Mutating a nanobody against a bacterial Crp/Fnr family regulator

The target is a putative bacterial transcriptional regulator of the Crp/Fnr family.

Target sequence: MTGVLDLKTTFPFISILGIDLRKEFEEACTLQSIKQGTQLTDSGASCRFMTFVLAGRIKIFKLSHEGREITLFRVTSGECCIMSAACILSGKPFPAIAVAEEPITAITLPGGFFADFFSRSLVLQQYVMGMFADRFEAMSMLLEEVAFNRMDNRLAKFLLQKHHQGKLTTTHEAIALEMGTAREVVSRLLNDFQKKGYVQLSRGELFIKSFEALSQLSEN

Starting nanobody, numbered sequentially along the chain: QVQLVESGGGSVQAGGSLRLSCAASGSSRVFDVMGWYRQAPGKQRELVAAIDSDGDPDYADFVKGRFTISRDNAKNTVYLQMNSLKPEDTAVYYCKAILIPPGGGGRGEDYWGQGTQVTVSS

Predicted starting complex, target first:
């Protein structure tokens, strides 16, 4: 491939591959243009080519059973498609949908070349693993958010089950032990409940102020 | 702090020459990539030329052999020799430098200069 002007400035790792590997990498690249709206997750195609985005944006998402989209992450300029990397390197495709949100300019490598080059270049290994690490962090943050909302449901259930005439005589640490979580998590959730008017907190005591609110939370 | 300072811009008649310089300070390391971009009024910023620490250059197609990029690693300075200038070359020229941190996954930290005006009269 010749004349890809922005390659080194968009993918600076190419400049530190070393002269021989850099030439080999550049010669294997093919420039691709992809129209907005194109679905890139064709089961056969993602395993045959590794994709690096020069310009544009790819959305990676999943569909719920009801057809709602959950965006996992986006791939933009200077990044590579970790779905293609996972498929090529492990043989296990990532079960998500990729779509071009904008017109895409990308370079691609044949999958076999990518796998072989990956095994020979620590620079490429570090670049690809950096992309995986970023995505793992993003997914971990999403999981924490979902788990936090789940924990508030569990706390609401606990309060409804354990109160005596709307009152609990207990500590945040004792509640945390019963729920299998940290005291700091329980304290944060109870303070949020108080701010929302669901409970009133006193030293060693908790009063339920809205059974309806807690009941609704416990059903989510 | 990394700073990039461009110089050498100015006005010149069509067919003339200018030499741009960009001195980088605030880094003890040689920059992995240095380059020049330009932006004409109402247009998108575009790459003109880039050069890695080994001195391997890349040029935009519109350069057509008229410009030469070079660098002095000892001075952390990049140059753009612009010959056979045309009115279409009129733009603000920006210096860019990229430093790749060790263990940073091969992703660069971008640094930009303030720009220098190049004006080419008919």
């Amino acid at each position: 491939m010749t004349g890809v002007l922005d390659l080194k400035t968009t993918f600076p790792f190419i400049s530190i591959l070393g002269i021989d590997l850099r030439k080999e990498f550049e010669e294997a690249c093919t420039l691709q243009s992809i129209k907005q709206g194109t679905q890139l997750t064709d089961s056969g195609a993602s395993c045959r080519f590794m994709t690096f985005v020069l310009a544009g944006r790819i959305k990676i998402f999943k569909l719920s059973h009801e057809g709602r989209e959950i965006t996992l992450f986006r791939v933009t300029s200077g990044e590579c498609c970790i779905m293609s990397a996972a498929c090529i390197l492990s043989g296990k495709p990532f079960p998500a949908i990729a779509v071009a949100e904008e017109p895409i300019t990308a370079i691609t490598l044949p999958g076999g070349f990518f796998a072989d080059f990956f095994s020979r270049s620590l620079v490429l290994q570090q670049y690809v693993m950096g992309m995986f690490a970023d995505r793992f962090e993003a997914m971990s943050m999403l999981l924490e958010e979902v788990a936090f909302n789940r924990m508030d449901n569990r706390l609401a259930k606990f309060l409804l089950q354990k109160h005596h005439q709307g009152k609990l005589t207990t500590t945040h640490e004792a509640i945390a032990l019963e729920m299998g979580t940290a005291r700091e998590v329980v304290s944060r959730l109870l303070n949020d409940f108080q701010k929302k008017g669901y409970v009133q907190l006193s030293r060693g005591e908790l009063f339920i102020k809205s059974f309806e609110a807690l009941s609704q939370l416990s059903e989510n | 702090q990394v700073q990039l300072v461009e110089s050498g811009g100015g006005s010149v008649q069509a067919g003339g020459s200018l030499r741009l310089s960009c001195a980088a300070s605030g880094s003890s390391r040689v920059f992995d990539v240095m380059g020049w971009y330009r932006q004409a009024p109402g247009k998108q910023r575009e790459l003109v030329a880039a050069i890695d620490s080994d001195g391997d250059p890349d040029y935009a197609d519109f350069v057509k052999g008229r410009f030469t990029i070079s660098r002095d690693n000892a001075k952390n300075t990049v140059y753009l020799q612009m010959n056979s200038l045309k009115p279409e070359d009129t733009a603000v020229y920006y210096c860019k430098a990229i430093l790749i941190p060790p263990g940073g996954g091969g992703r660069g930290e971008d640094y930009w200069g303030q720009g220098t005006q190049v004006t080419v009269s008919s």

Nothing here is measured: all structures and effects on binding are a model's predictions.

The first variant changes three CDR3 residues: isoleucine 100 to leucine, glycine 105 to asparagine and glycine 106 to threonine. It is predicted to bind far worse than the starting design, which remains the incumbent. Originally, Ile100 rests against the target's Pro12 and Ile16, Gly105 grazes its Gln126 and Tyr127, and Gly106 hydrogen-bonds to its Phe13, backbone to backbone. The variant cannot be placed reliably, and no single mutation can be blamed.

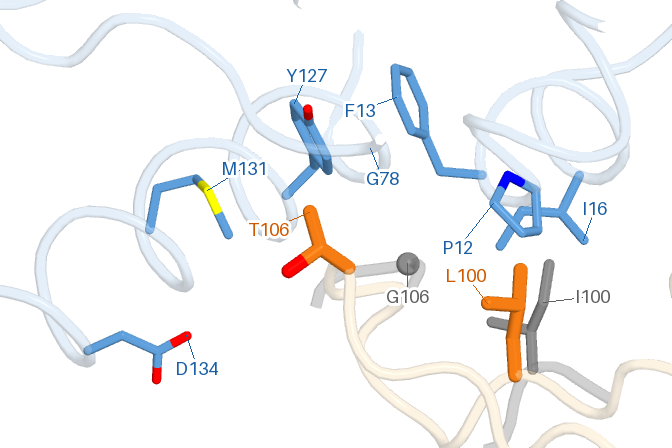
Isoleucine 100 to leucine and glycine 106 to threonine near target Pro12, Phe13 and Ile16, with old side chains gray, new ones orange and target residues blue. Throughout, dashed lines are the polar contacts of just the one model drawn; only those that persist from model to model count as bonds in the text.

Next come aspartate 52 to glutamate in CDR2 and glycine 108 to glutamate in CDR3. A far weaker binder is expected, and its position on the target is uncertain. The incumbent's Asp52 forms salt bridges with target Lys8 and Arg22, while its Gly108 skims target Pro12. Glutamate keeps the charge at 52, so either its extra length or the new acid at 108 may be responsible.

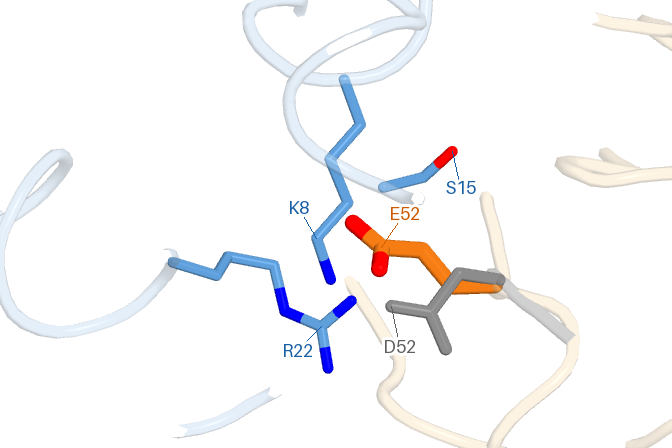
Aspartate 52 to glutamate, overlaid on the earlier pose, beside target Lys8, Ser15 and Arg22.

Glycine 105 to serine performs about the same as the incumbent in silico and is not retained. The serine settles against target Gly130, but the backbone hydrogen bond between binder Gly106 and target Phe13 disappears. Gain and loss may cancel.

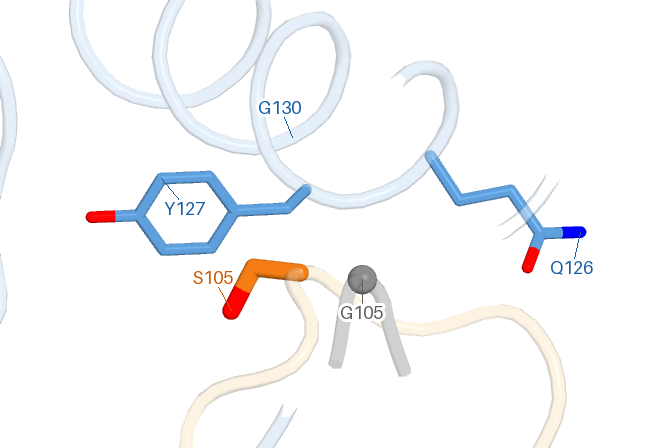
Glycine 105 to serine with target Gln126, Tyr127 and Gly130.

With aspartate 52 to glutamine alone, the nanobody is predicted to bind far worse. No dependable pose emerges. Glutamine is neutral and longer than aspartate, so it cannot keep the salt bridges to target Lys8 and Arg22 and, like glutamate, may reach too far for the site.

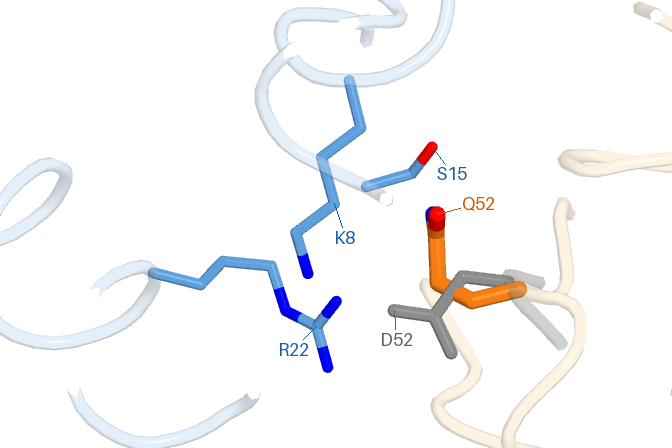
Aspartate 52 to glutamine with target Lys8, Ser15 and Arg22.

The variant combining glycine 105 to alanine with glycine 106 to leucine is expected to be a stronger binder and becomes the incumbent. Ala105 lies against target Gly130 and Met131. Leu106 gives up the glycine's backbone hydrogen bond but nestles among target Phe13, Val123, Gln126 and Tyr127. Covering this largely hydrophobic patch plausibly outweighs both the lost bond and the new proximity of binder Arg107 to the like-charged target Arg135, though the two mutations share the credit.

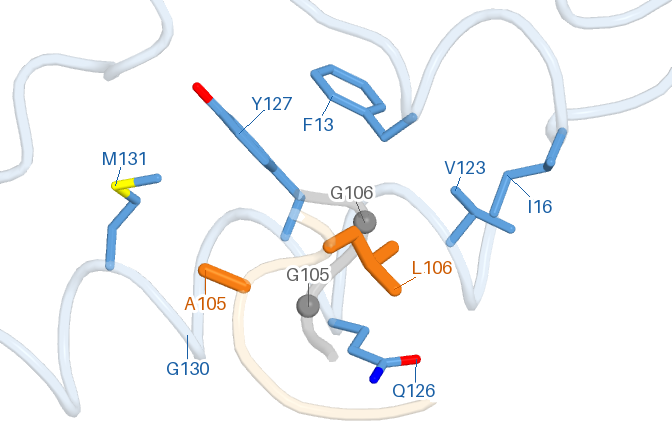
Glycine 105 to alanine and glycine 106 to leucine among target Phe13, Val123, Gln126, Tyr127, Gly130 and Met131.

In CDR2, aspartate 54 to asparagine is paired with aspartate 58 to leucine. The variant underperforms heavily in silico, with no trustworthy placement, and is dropped. The incumbent's Asp54 forms a salt bridge with target Arg22, and its Asp58 with target Lys8. Removing both charges probably leaves this basic patch poorly matched.

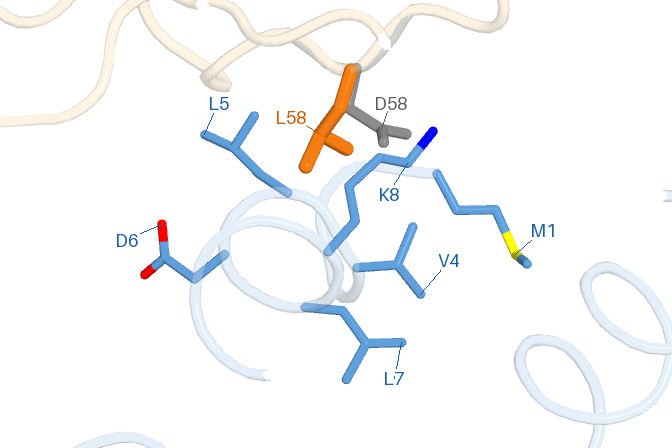
Aspartate 58 to leucine, overlaid on the earlier pose, near target Leu5, Asp6 and Lys8.

Glycine 104 to isoleucine, in CDR3, is predicted to bind much worse and is set aside. The glycine's backbone hydrogen-bonds to target Gln126, whereas isoleucine only brushes that residue. A bulky, β-branched side chain may forbid the backbone shape that the bond requires.

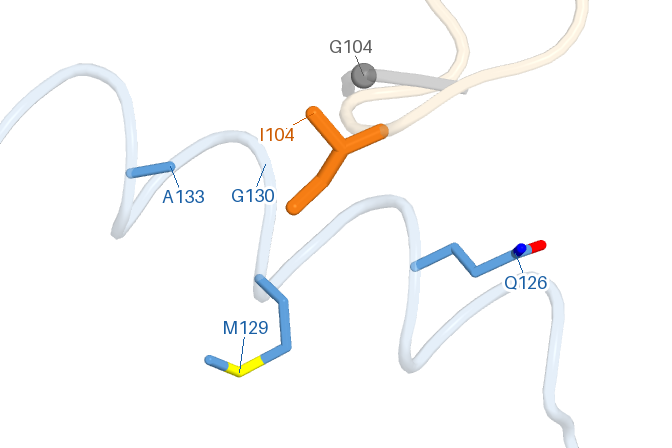
Glycine 104 to isoleucine with target Gln126, Met129, Gly130 and Ala133.

Alanine 50 to valine, in CDR2, outperforms the incumbent in silico and takes its place. Alanine lightly touches target Thr9; valine also reaches target Lys8, just as lightly, and binder Asp52 now fits closely against that lysine. The direct contacts explain little, so the benefit may come from positioning a neighbor.

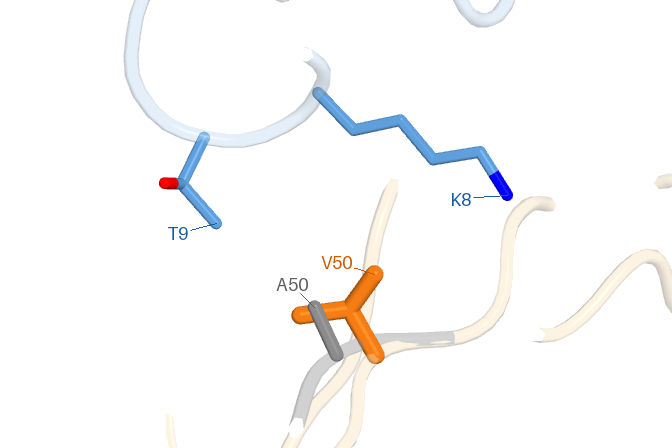
Alanine 50 to valine beside target Lys8 and Thr9.

Aspartate 54 to methionine together with glycine 108 to isoleucine gives what is expected to be a far weaker binder, and the incumbent stays. Both new side chains turn glancing contacts into close ones, Met54 with target Ile19 and Ile108 with target Pro12. However, binder Leu106 loses target Phe13 and Val123, and binder Ala105 trades target Gly130 for Phe13. The added bulk seems to displace CDR3, and an acid near the basic patch is also gone.

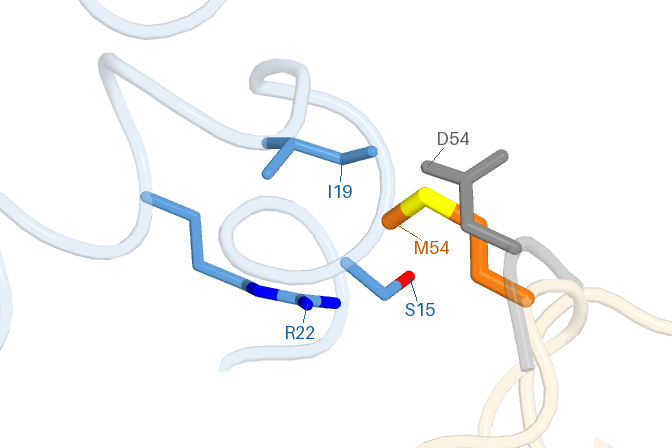
Aspartate 54 to methionine with target Ser15, Ile19 and Arg22.

Another variant carries tyrosine 59 to arginine in CDR2 and glycine 108 to arginine. It is predicted to bind worse and is not kept. Position 59 only grazes target Leu5 with either residue. Arg108 hydrogen-bonds to the backbone of target Thr9 and Thr10 and leans on Pro12, yet binder Leu106 again leaves target Phe13 and Val123. The recurrence suggests that a large side chain at 108 wins local contacts at the expense of the loop's fit.

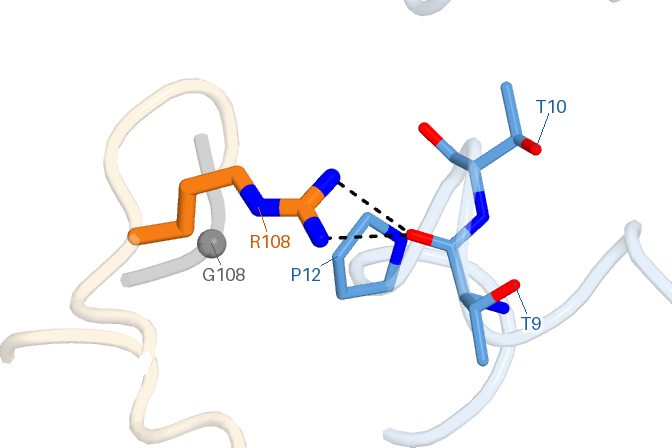
Glycine 108 to arginine with target Thr9, Thr10 and Pro12.

Changing glycine 103 to serine leaves predicted binding essentially unchanged, so the glycine stays. Either residue makes only marginal contact with target Gln126, and the hydroxyl apparently finds nothing useful to do.

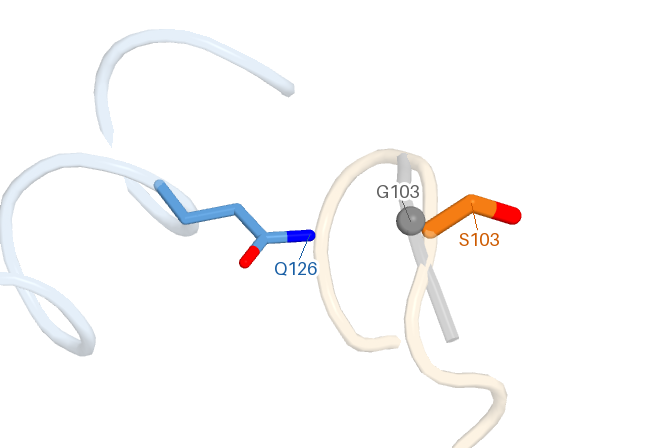
Glycine 103 to serine beside target Gln126.

Three mutations then arrive together: aspartate 52 to threonine, isoleucine 100 to valine and proline 102 to arginine. This variant is predicted to bind better and becomes the incumbent. Thr52 forgoes the salt bridges but fits against target Lys8, Ser15 and Arg22, and Val100 preserves the contacts with target Pro12 and Ile16. Where proline had no lasting contact, Arg102 lies along target Ile16 and hydrogen-bonds through its backbone to target Gln126. Binder Asp56, meanwhile, loses a backbone hydrogen bond to target Lys8 and nears the like-charged target Glu26. No mutation is isolated, but charge at 52 appears dispensable here, so length may better explain the glutamine result.

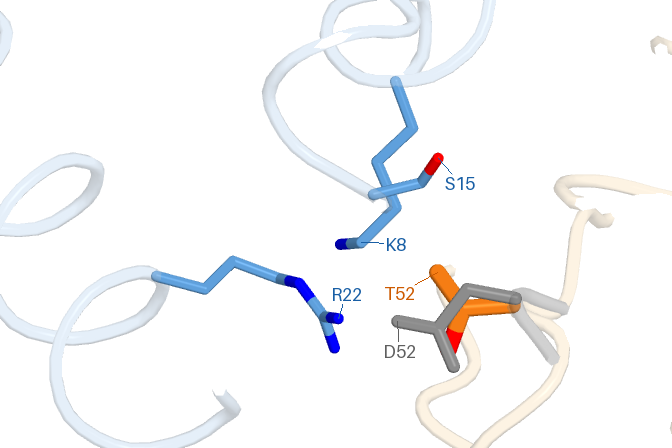
Aspartate 52 to threonine with target Lys8, Ser15 and Arg22.

Isoleucine 98 to tyrosine, in CDR3, underperforms by a wide margin in silico and is discarded. Isoleucine sits against target Thr9 and Pro12; with tyrosine, the complex has no well-defined arrangement. The rigid aromatic ring is probably too large for that space.

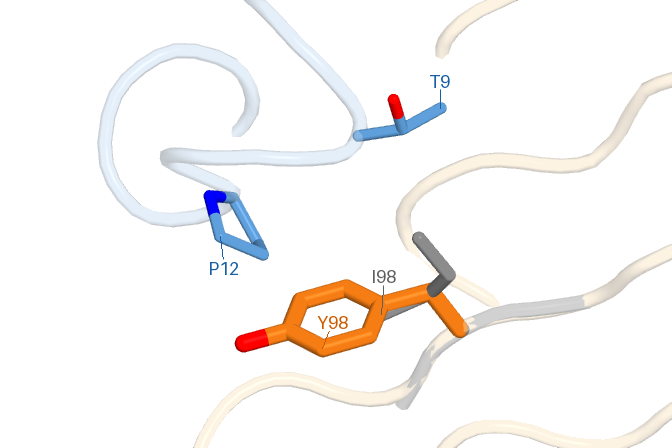
Isoleucine 98 to tyrosine beside target Thr9 and Pro12.

Valine 33 to leucine in CDR1 is combined with aspartate 56 to serine and leucine 106 to isoleucine. The result is expected to be a weaker binder, and the incumbent stands. Leu33 makes firmer contact with target Lys8, Thr9 and Ser15, but Ser56 abandons salt bridges to target Lys8, Arg22 and Lys23. Ile106 gains target Ile16 while losing Val123 and Tyr127. Binder Gly104 also loses its hydrogen bond to target Gln126, and binder Arg107 its salt bridge to target Glu79. Losses in either CDR2 or CDR3 could account for the decline.

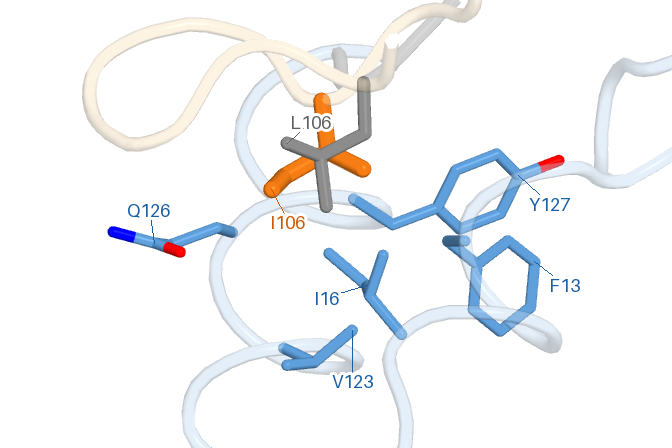
Leucine 106 to isoleucine with target Phe13, Ile16, Val123, Gln126 and Tyr127.

The best design overall carries Val50, Thr52, Val100, Arg102, Ala105 and Leu106. It is predicted to bind far better than the starting nanobody, with a confidently modelled interface.

Final sequence: QVQLVESGGGSVQAGGSLRLSCAASGSSRVFDVMGWYRQAPGKQRELVAVITSDGDPDYADFVKGRFTISRDNAKNTVYLQMNSLKPEDTAVYYCKAILVPRGGALRGEDYWGQGTQVTVSS

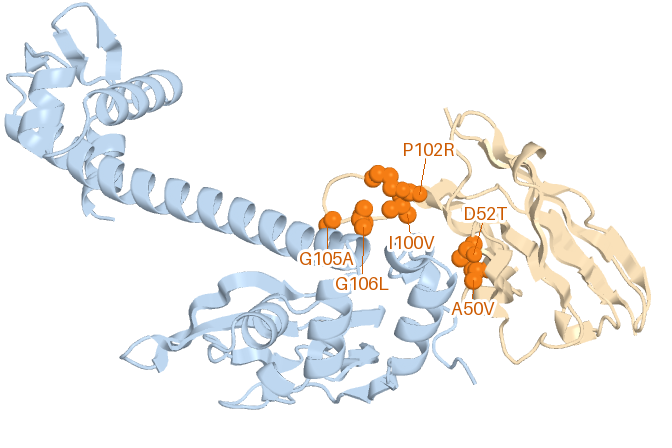
The final complex, with the target pale blue, the nanobody pale orange and the side chains that differ from the start as orange spheres.

The predictions favor a binder that meets the target's basic patch of Lys8, Arg22 and Lys23 with aspartates at 54, 56 and 58, supported by valine at 50 and a short side chain such as threonine at 52. In CDR3, they favor compact aliphatic residues at 98 and 100 against the target's Thr9, Pro12 and Ile16, alanine at 105 against its Gly130, and leucine at 106 among its Phe13, Val123 and Tyr127. The backbones of binder Arg102 and Gly104 hold target Gln126, while binder Arg107 pairs with target Glu79 and Asp134.

The changes to avoid are a longer side chain at 52, an aromatic ring at 98 and bulk at 104. Removing the aspartates at 54, 56 or 58 and enlarging glycine 108 also look unfavorable, although these appear only alongside other mutations. Extra contacts seem worthwhile only when they leave the salt bridges to the basic patch and the seating of binder Leu106 intact.